# Refining a nanobody against the enamine deaminase RidA

Our target was the enamine deaminase RidA (YjgF/YER057c/UK114 family) from Burkholderiales.

Target sequence: MSSEPQKAAAAPVTHHNPSFLWDMSAGGFAQISVAEPGRLAFLSGQVAGAPNGEHMPPDLTSQAHIVAANLKMALTELGASANDVVMVRLYVVNATTGRFQQALTALRDTFSGGKPSITTIGVQALYTPDYQLEVEMVVRVP

Starting nanobody, numbered sequentially rather than by an antibody scheme: QVQLQESGGGLVQPGGSLRLSCAASGTIISKKLMGWYRQAPGKERELVASISRGGSTIYAESVEGRFTISRDNVKNTLYLQMNSLKPEDTAMYYCRDLYGKSWGQGTQVTVSS

Nothing here rests on measured binding; every structure and every effect is a prediction.

## 1. G54E

We began in the binder's CDR2 with G54E, where Gly54 had no lasting contact with the target. The predicted effect on binding: a probable improvement. The new glutamate packed against Met73 on a target helix, so it likely helped by reaching a surface that glycine could not. This variant became the current lead.

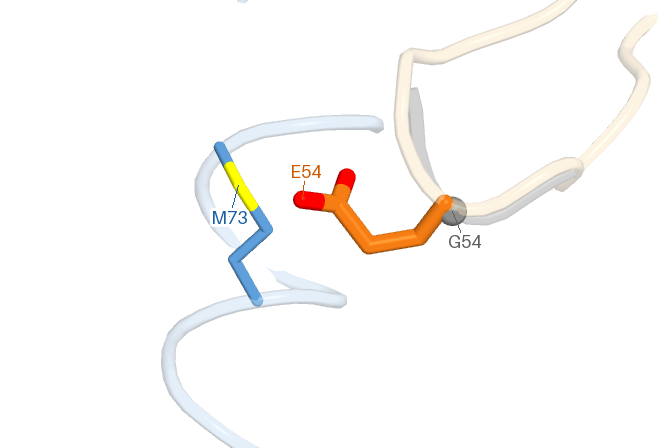
G54E beside target Met73, with the old residue in gray, the new in orange and the target's residues in blue. Dashes in these pictures mark polar contacts in a single prediction; some don't hold up in repeat predictions, and the text doesn't count them.

## 2. K101R

Over in CDR3, K101R replaced a lysine that rested against target His55. The binder carrying it was predicted to fall far short of the current lead. Arginine still lay against His55, and binder Leu33 even picked up target Ala69, so the contacts did not explain the loss. Lys101 stayed.

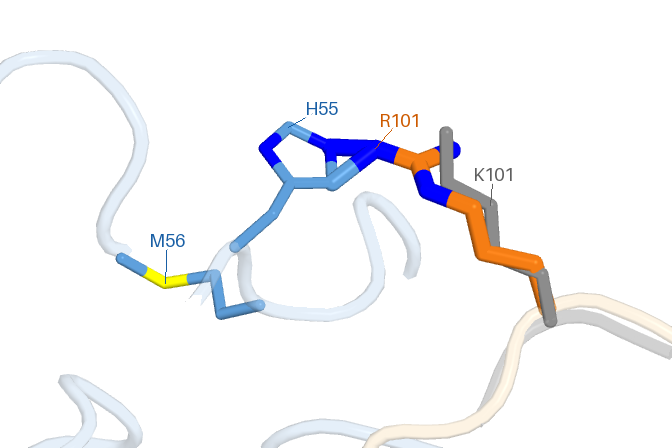
K101R near target His55 and Met56, with the old binder laid onto the new pose.

## 3. L33I

Next came L33I in CDR1, where Leu33 touched target Ile66. This variant was computed to be a better binder than the current lead. Isoleucine reached both Ile66 and Ala69, and binder Tyr99 regained a hydrogen bond to the backbone of target Ala48, seen in the starting design. Branching nearer the backbone may have suited this nonpolar patch of helix. The current lead now carried G54E and L33I.

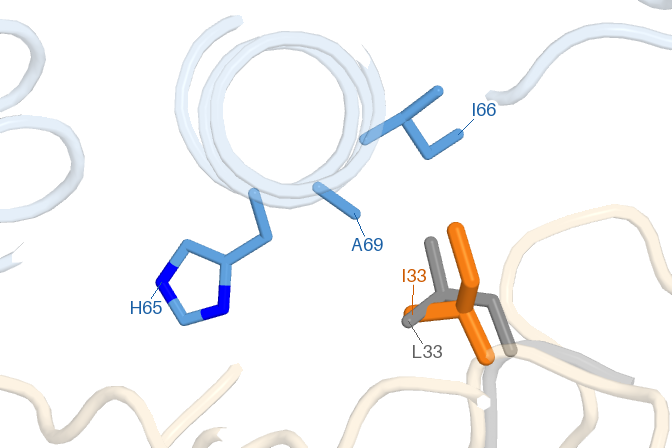
L33I with target His65, Ile66 and Ala69.

## 4. I58L

I58L made the opposite swap in CDR2, where Ile58 lay against target His65 and Ala106. The prediction for binding: a probable impairment. Leucine kept His65 but traded Ala106 for Asp109, and a charged aspartate was presumably a poorer neighbour for a hydrocarbon side chain. Ile58 was retained.

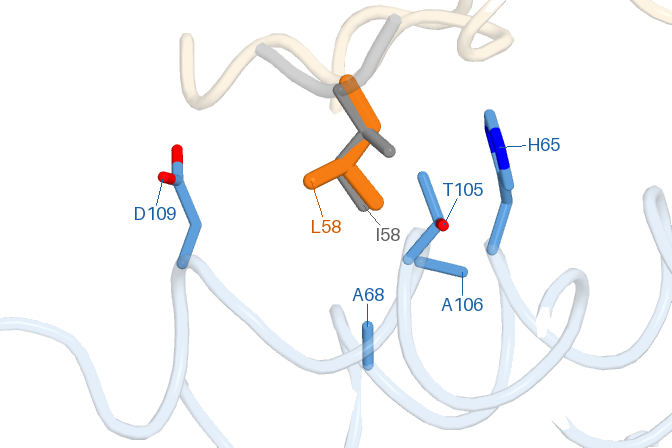
I58L among target His65, Ala68, Thr105, Ala106 and Asp109.

## 5. I33F

Back in CDR1, I33F put a ring where isoleucine met target Ile66 and Ala69. With this change, the binder roughly matched the current lead in predicted binding. Phenylalanine kept both contacts and added target His65, while binder Leu98 gained target Ser62. Apparently there was room for a ring, but extra contact brought no clear benefit. Ile33 stayed.

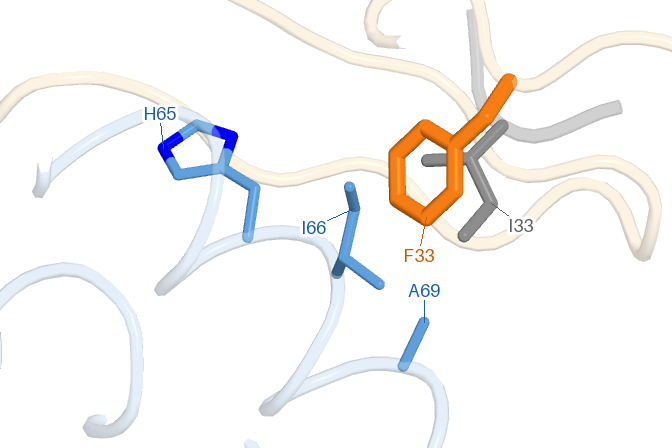
I33F with target His65, Ile66 and Ala69.

## 6. K101L

K101L exchanged the CDR3 lysine beside target His55 for a branched, uncharged residue. The variant was predicted to be a far worse binder than the current lead. It could not be placed reliably on the target, leaving no new contacts to read. Since arginine had also fared badly, lysine's particular combination of shape and charge may have mattered.

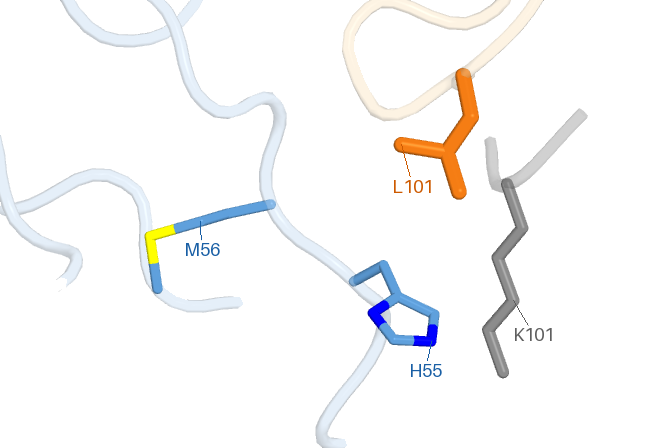
K101L near target His55 and Met56.

## 7. E54D and I58L

Two CDR2 changes came together: E54D shortened the glutamate on target Met73, and I58L replaced the isoleucine on target His65 and Ala106. The expected effect on binding: a large impairment. Binder Asp54 lost Met73 and only grazed target Lys72, while Leu58 again traded Ala106 for Asp109. Both shifts may have hurt, despite a contact gained between binder Leu98 and target Ser62. Neither change was kept.

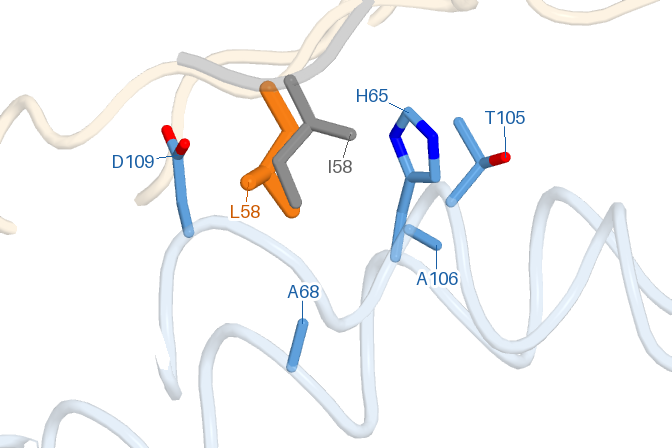
I58L among target His65, Ala68, Thr105, Ala106 and Asp109.

## 8. Y59N and Y99V

Y59N and Y99V removed two binder tyrosines. Tyr59 in CDR2 merely brushed target Thr105, whereas Tyr99 in CDR3 hydrogen-bonded to the target's Ala48 backbone and packed against Ala50 and Ile66. The binder carrying both was predicted to trail the current lead badly. No dependable binding arrangement emerged. Tyr99 had more contacts to lose, but this pair could not separate the two effects.

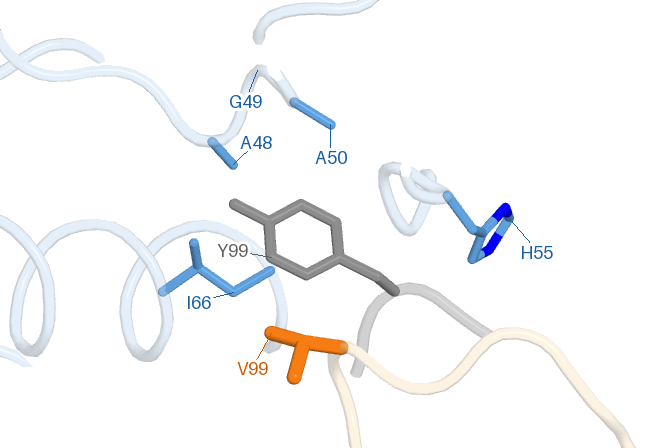
Y99V with target Ala48, Gly49, Ala50, His55 and Ile66.

## 9. L98W and Y99Q

Within CDR3, L98W enlarged the leucine on target Ile66, and Y99Q replaced the tyrosine spanning target Ala48, Ala50 and Ile66. This variant was modelled as a much weaker binder than the current lead. Its position on the target was uncertain. Tryptophan may have crowded the helix, glutamine may have lacked tyrosine's reach, or both.

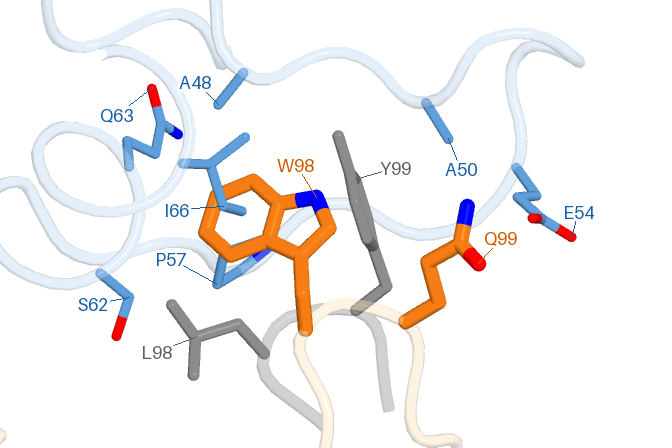
L98W and Y99Q laid onto the earlier design's pose, with target Ala48, Ala50, Glu54, Pro57, Ser62, Gln63 and Ile66.

## 10. Y99E

Y99E changed only that tyrosine, with its bond to target Ala48 and its packing against Ala50 and Ile66. The forecast for binding: a severe impairment. The complex could not be modelled with confidence. Glutamate is shorter and, when charged, cannot donate a hydrogen bond, so it was plausibly a poor partner for backbone and nonpolar side chains.

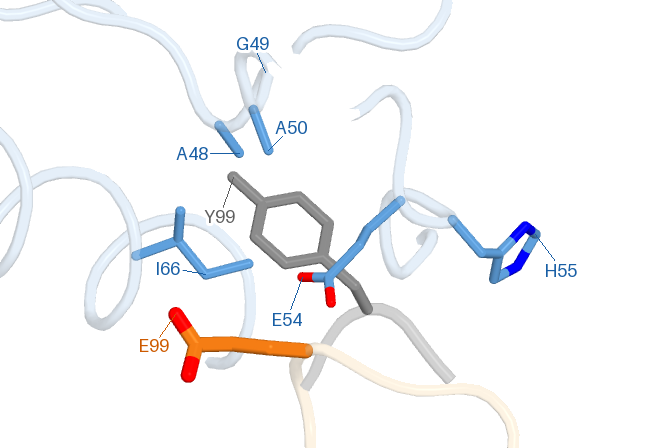
Y99E with target Ala48, Gly49, Ala50, Glu54, His55 and Ile66.

## 11. G100T

One step along CDR3, G100T replaced a glycine whose backbone hydrogen-bonded to target His55. The resulting binder was predicted to underperform the current lead. Threonine made only glancing contact with His55, and the bond was gone. Glycine permits backbone angles that threonine resists, which may have let the loop make that bond. Gly100 stayed.

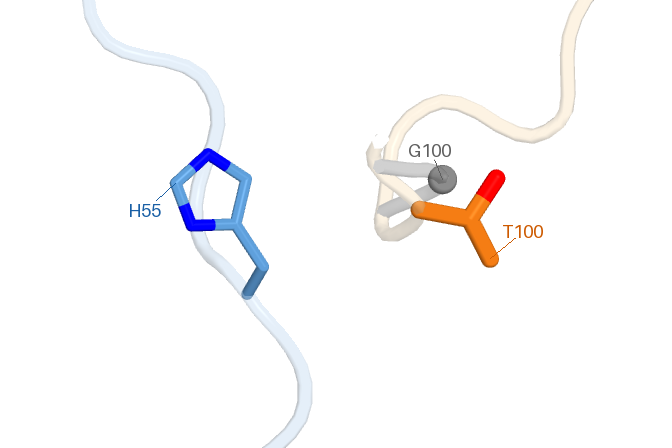
G100T beside target His55.

## 12. I33V and I58V

I33V and I58V each trimmed one carbon from a binder isoleucine, the first on target Ile66 and Ala69, the second on His65 and Ala106. The variant was computed to bind far less well than the current lead. It found no convincing position on the target. Valine may have been too short at either site or at both.

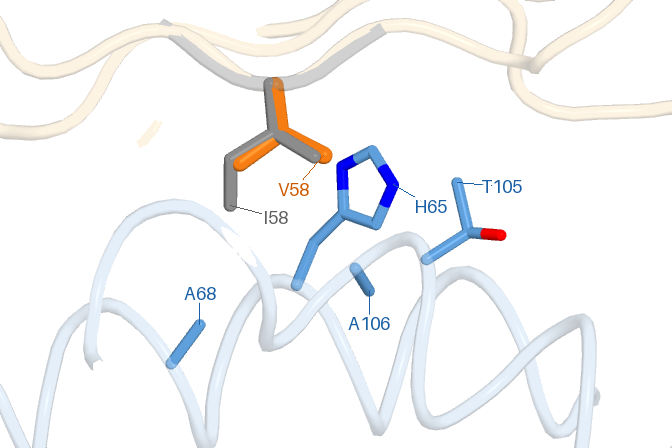
I58V laid onto the earlier design's pose, with target His65, Ala68, Thr105 and Ala106.

## 13. R96F

At the base of CDR3, R96F replaced an arginine that scarcely touched target Pro57. The predicted consequence for binding: a large impairment. There was no trustworthy complex to inspect, and so faint an original contact did not explain the result. Perhaps Arg96 helped to shape the binder's own loop.

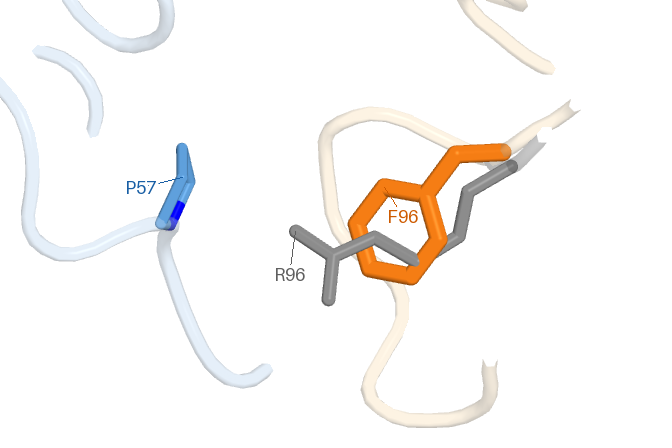
R96F near target Pro57.

## 14. I33L and I58G

I33L restored leucine where the binder met target Ile66 and Ala69, and I58G removed the side chain touching target His65 and Ala106. Carrying both, the binder lagged far behind the current lead in predicted binding. Its placement was unresolved. Leucine had already been the poorer choice at position 33, and emptying position 58 probably added to the cost.

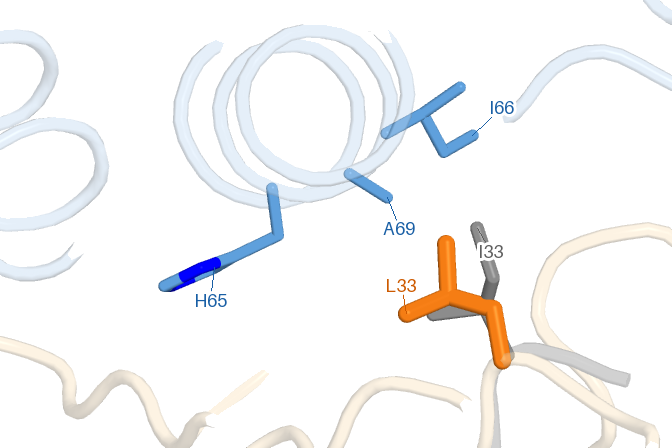
I33L with target His65, Ile66 and Ala69.

## 15. L98G

L98G took away the CDR3 side chain that leaned on target Ile66. This variant was expected to be a much poorer binder than the current lead. No reliable fit to the target appeared. Glycine presumably gave up nonpolar packing against the helix, and it may also have loosened the loop.

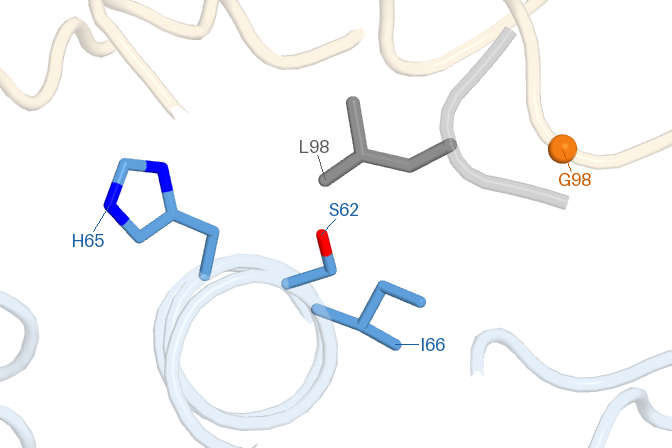
L98G laid onto the earlier design's pose, with target Ser62, His65 and Ile66.

## 16. Y99G

Y99G put glycine in place of the binder tyrosine that contacted target Ala48, Ala50 and Ile66. The computed effect on binding: a major impairment. Where this variant sat was unclear. Without a side chain, position 99 probably could no longer bridge the target's loop and helix.

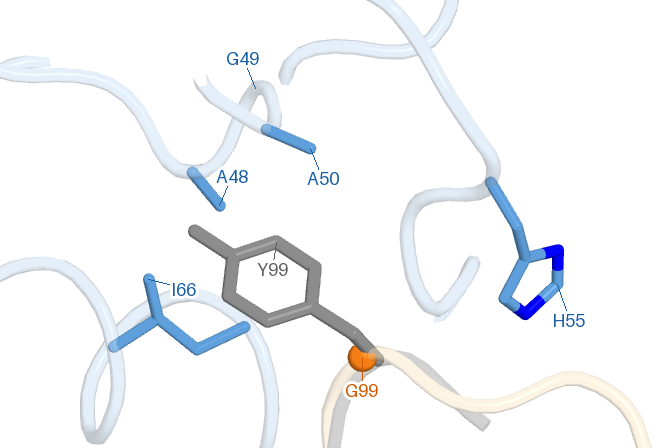
Y99G laid onto the earlier design's pose, with target Ala48, Gly49, Ala50, His55 and Ile66.

## 17. R96M and L98F

R96M and L98F altered two CDR3 residues, the arginine that skimmed target Pro57 and the leucine on target Ile66. The binder with these changes was predicted to perform far below the current lead. It yielded no credible arrangement with the target. Losing Arg96 or adding bulk at position 98 could each have been responsible, and neither change was carried forward.

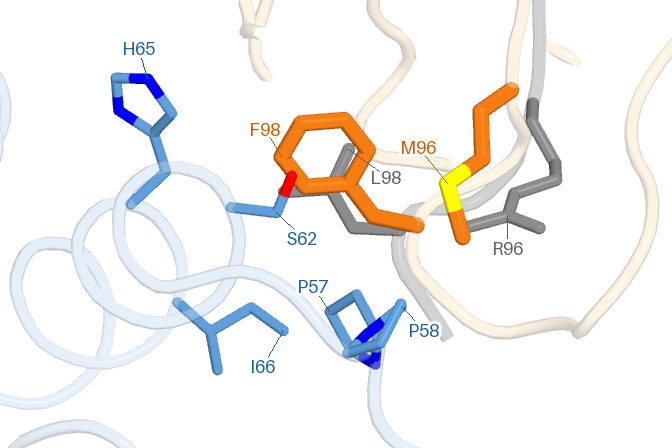
R96M and L98F with target Pro57, Pro58, Ser62, His65 and Ile66.

## 18. S56Y and Y99R

S56Y replaced a CDR2 serine that touched and hydrogen-bonded to target Lys72, while Y99R replaced the CDR3 tyrosine on target Ala48, Ala50 and Ile66. This variant was predicted to be a better binder than the current lead, and took its place.

Binder Tyr56 packed against target Lys72 and Asp109 and hydrogen-bonded to both the backbone and side chain of Thr110. Binder Arg99 preserved the Ala48 bond and the packing against Ala50 and Ile66, lay against target Glu54 and His55, and bonded to the His55 backbone. Arginine's length and hydrogen-bond donors may have let it do what the shorter replacements could not. Neither change was tried alone, so the credit belonged to the pair.

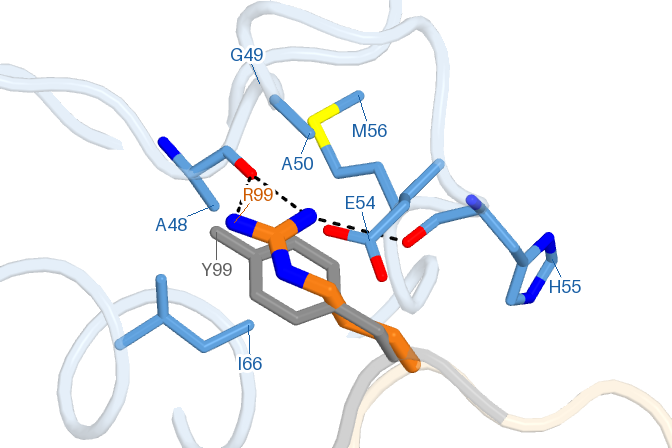
Y99R with target Ala48, Gly49, Ala50, Glu54, His55, Met56 and Ile66.

## What this target wanted from a binder

The best design carried L33I, G54E, S56Y and Y99R. It was predicted to bind far better than the starting nanobody, through a confidently modelled interface.

Final sequence: QVQLQESGGGLVQPGGSLRLSCAASGTIISKKIMGWYRQAPGKERELVASISREGYTIYAESVEGRFTISRDNVKNTLYLQMNSLKPEDTAMYYCRDLRGKSWGQGTQVTVSS

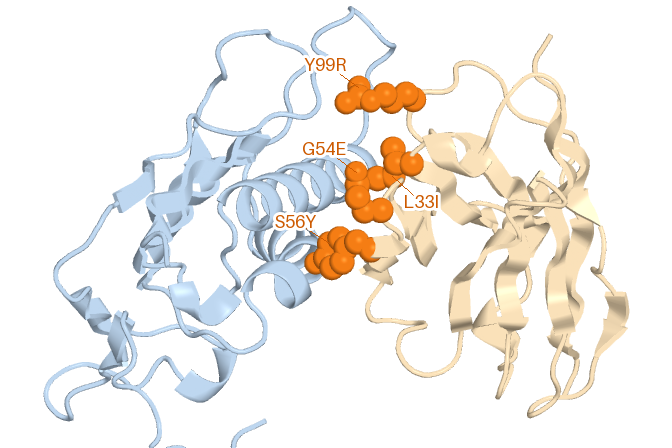
The whole final complex, with the target in pale blue, the binder in pale orange and the side chains that differ from the start as orange spheres.

So what can we take away? Against the target's helices, the predictions favored nonpolar side chains of a particular shape. Isoleucine beat leucine at binder positions 33 and 58, phenylalanine did about as well as isoleucine at 33, and Leu98 covered target Ile66. In CDR2 they favored reach: glutamate at 54 for target Met73 and, paired with Arg99, tyrosine at 56 for target Thr110.

Against the target's loop, they favored a long side chain at binder position 99, able both to pack and to donate a hydrogen bond to backbone. Beside it, they preferred Gly100 and Lys101 facing target His55.

Other contacts were never tested by a change. In the final model, framework Tyr37 and Leu47 and CDR2 Ser50 met the target's helix around Ser62 and His65, while binder Lys32 and Glu64 formed salt bridges with target Glu54 and Arg108, respectively.

The predictions argued against glycine at binder positions 98 or 99, glutamate at 99 and threonine at 100. Aromatic rings at 98 and smaller residues at 33 and 58 also fared poorly, though only in paired changes. Finally, they favored leaving Arg96 and Lys101 alone: neither a faint contact nor a conservative swap made a change safe.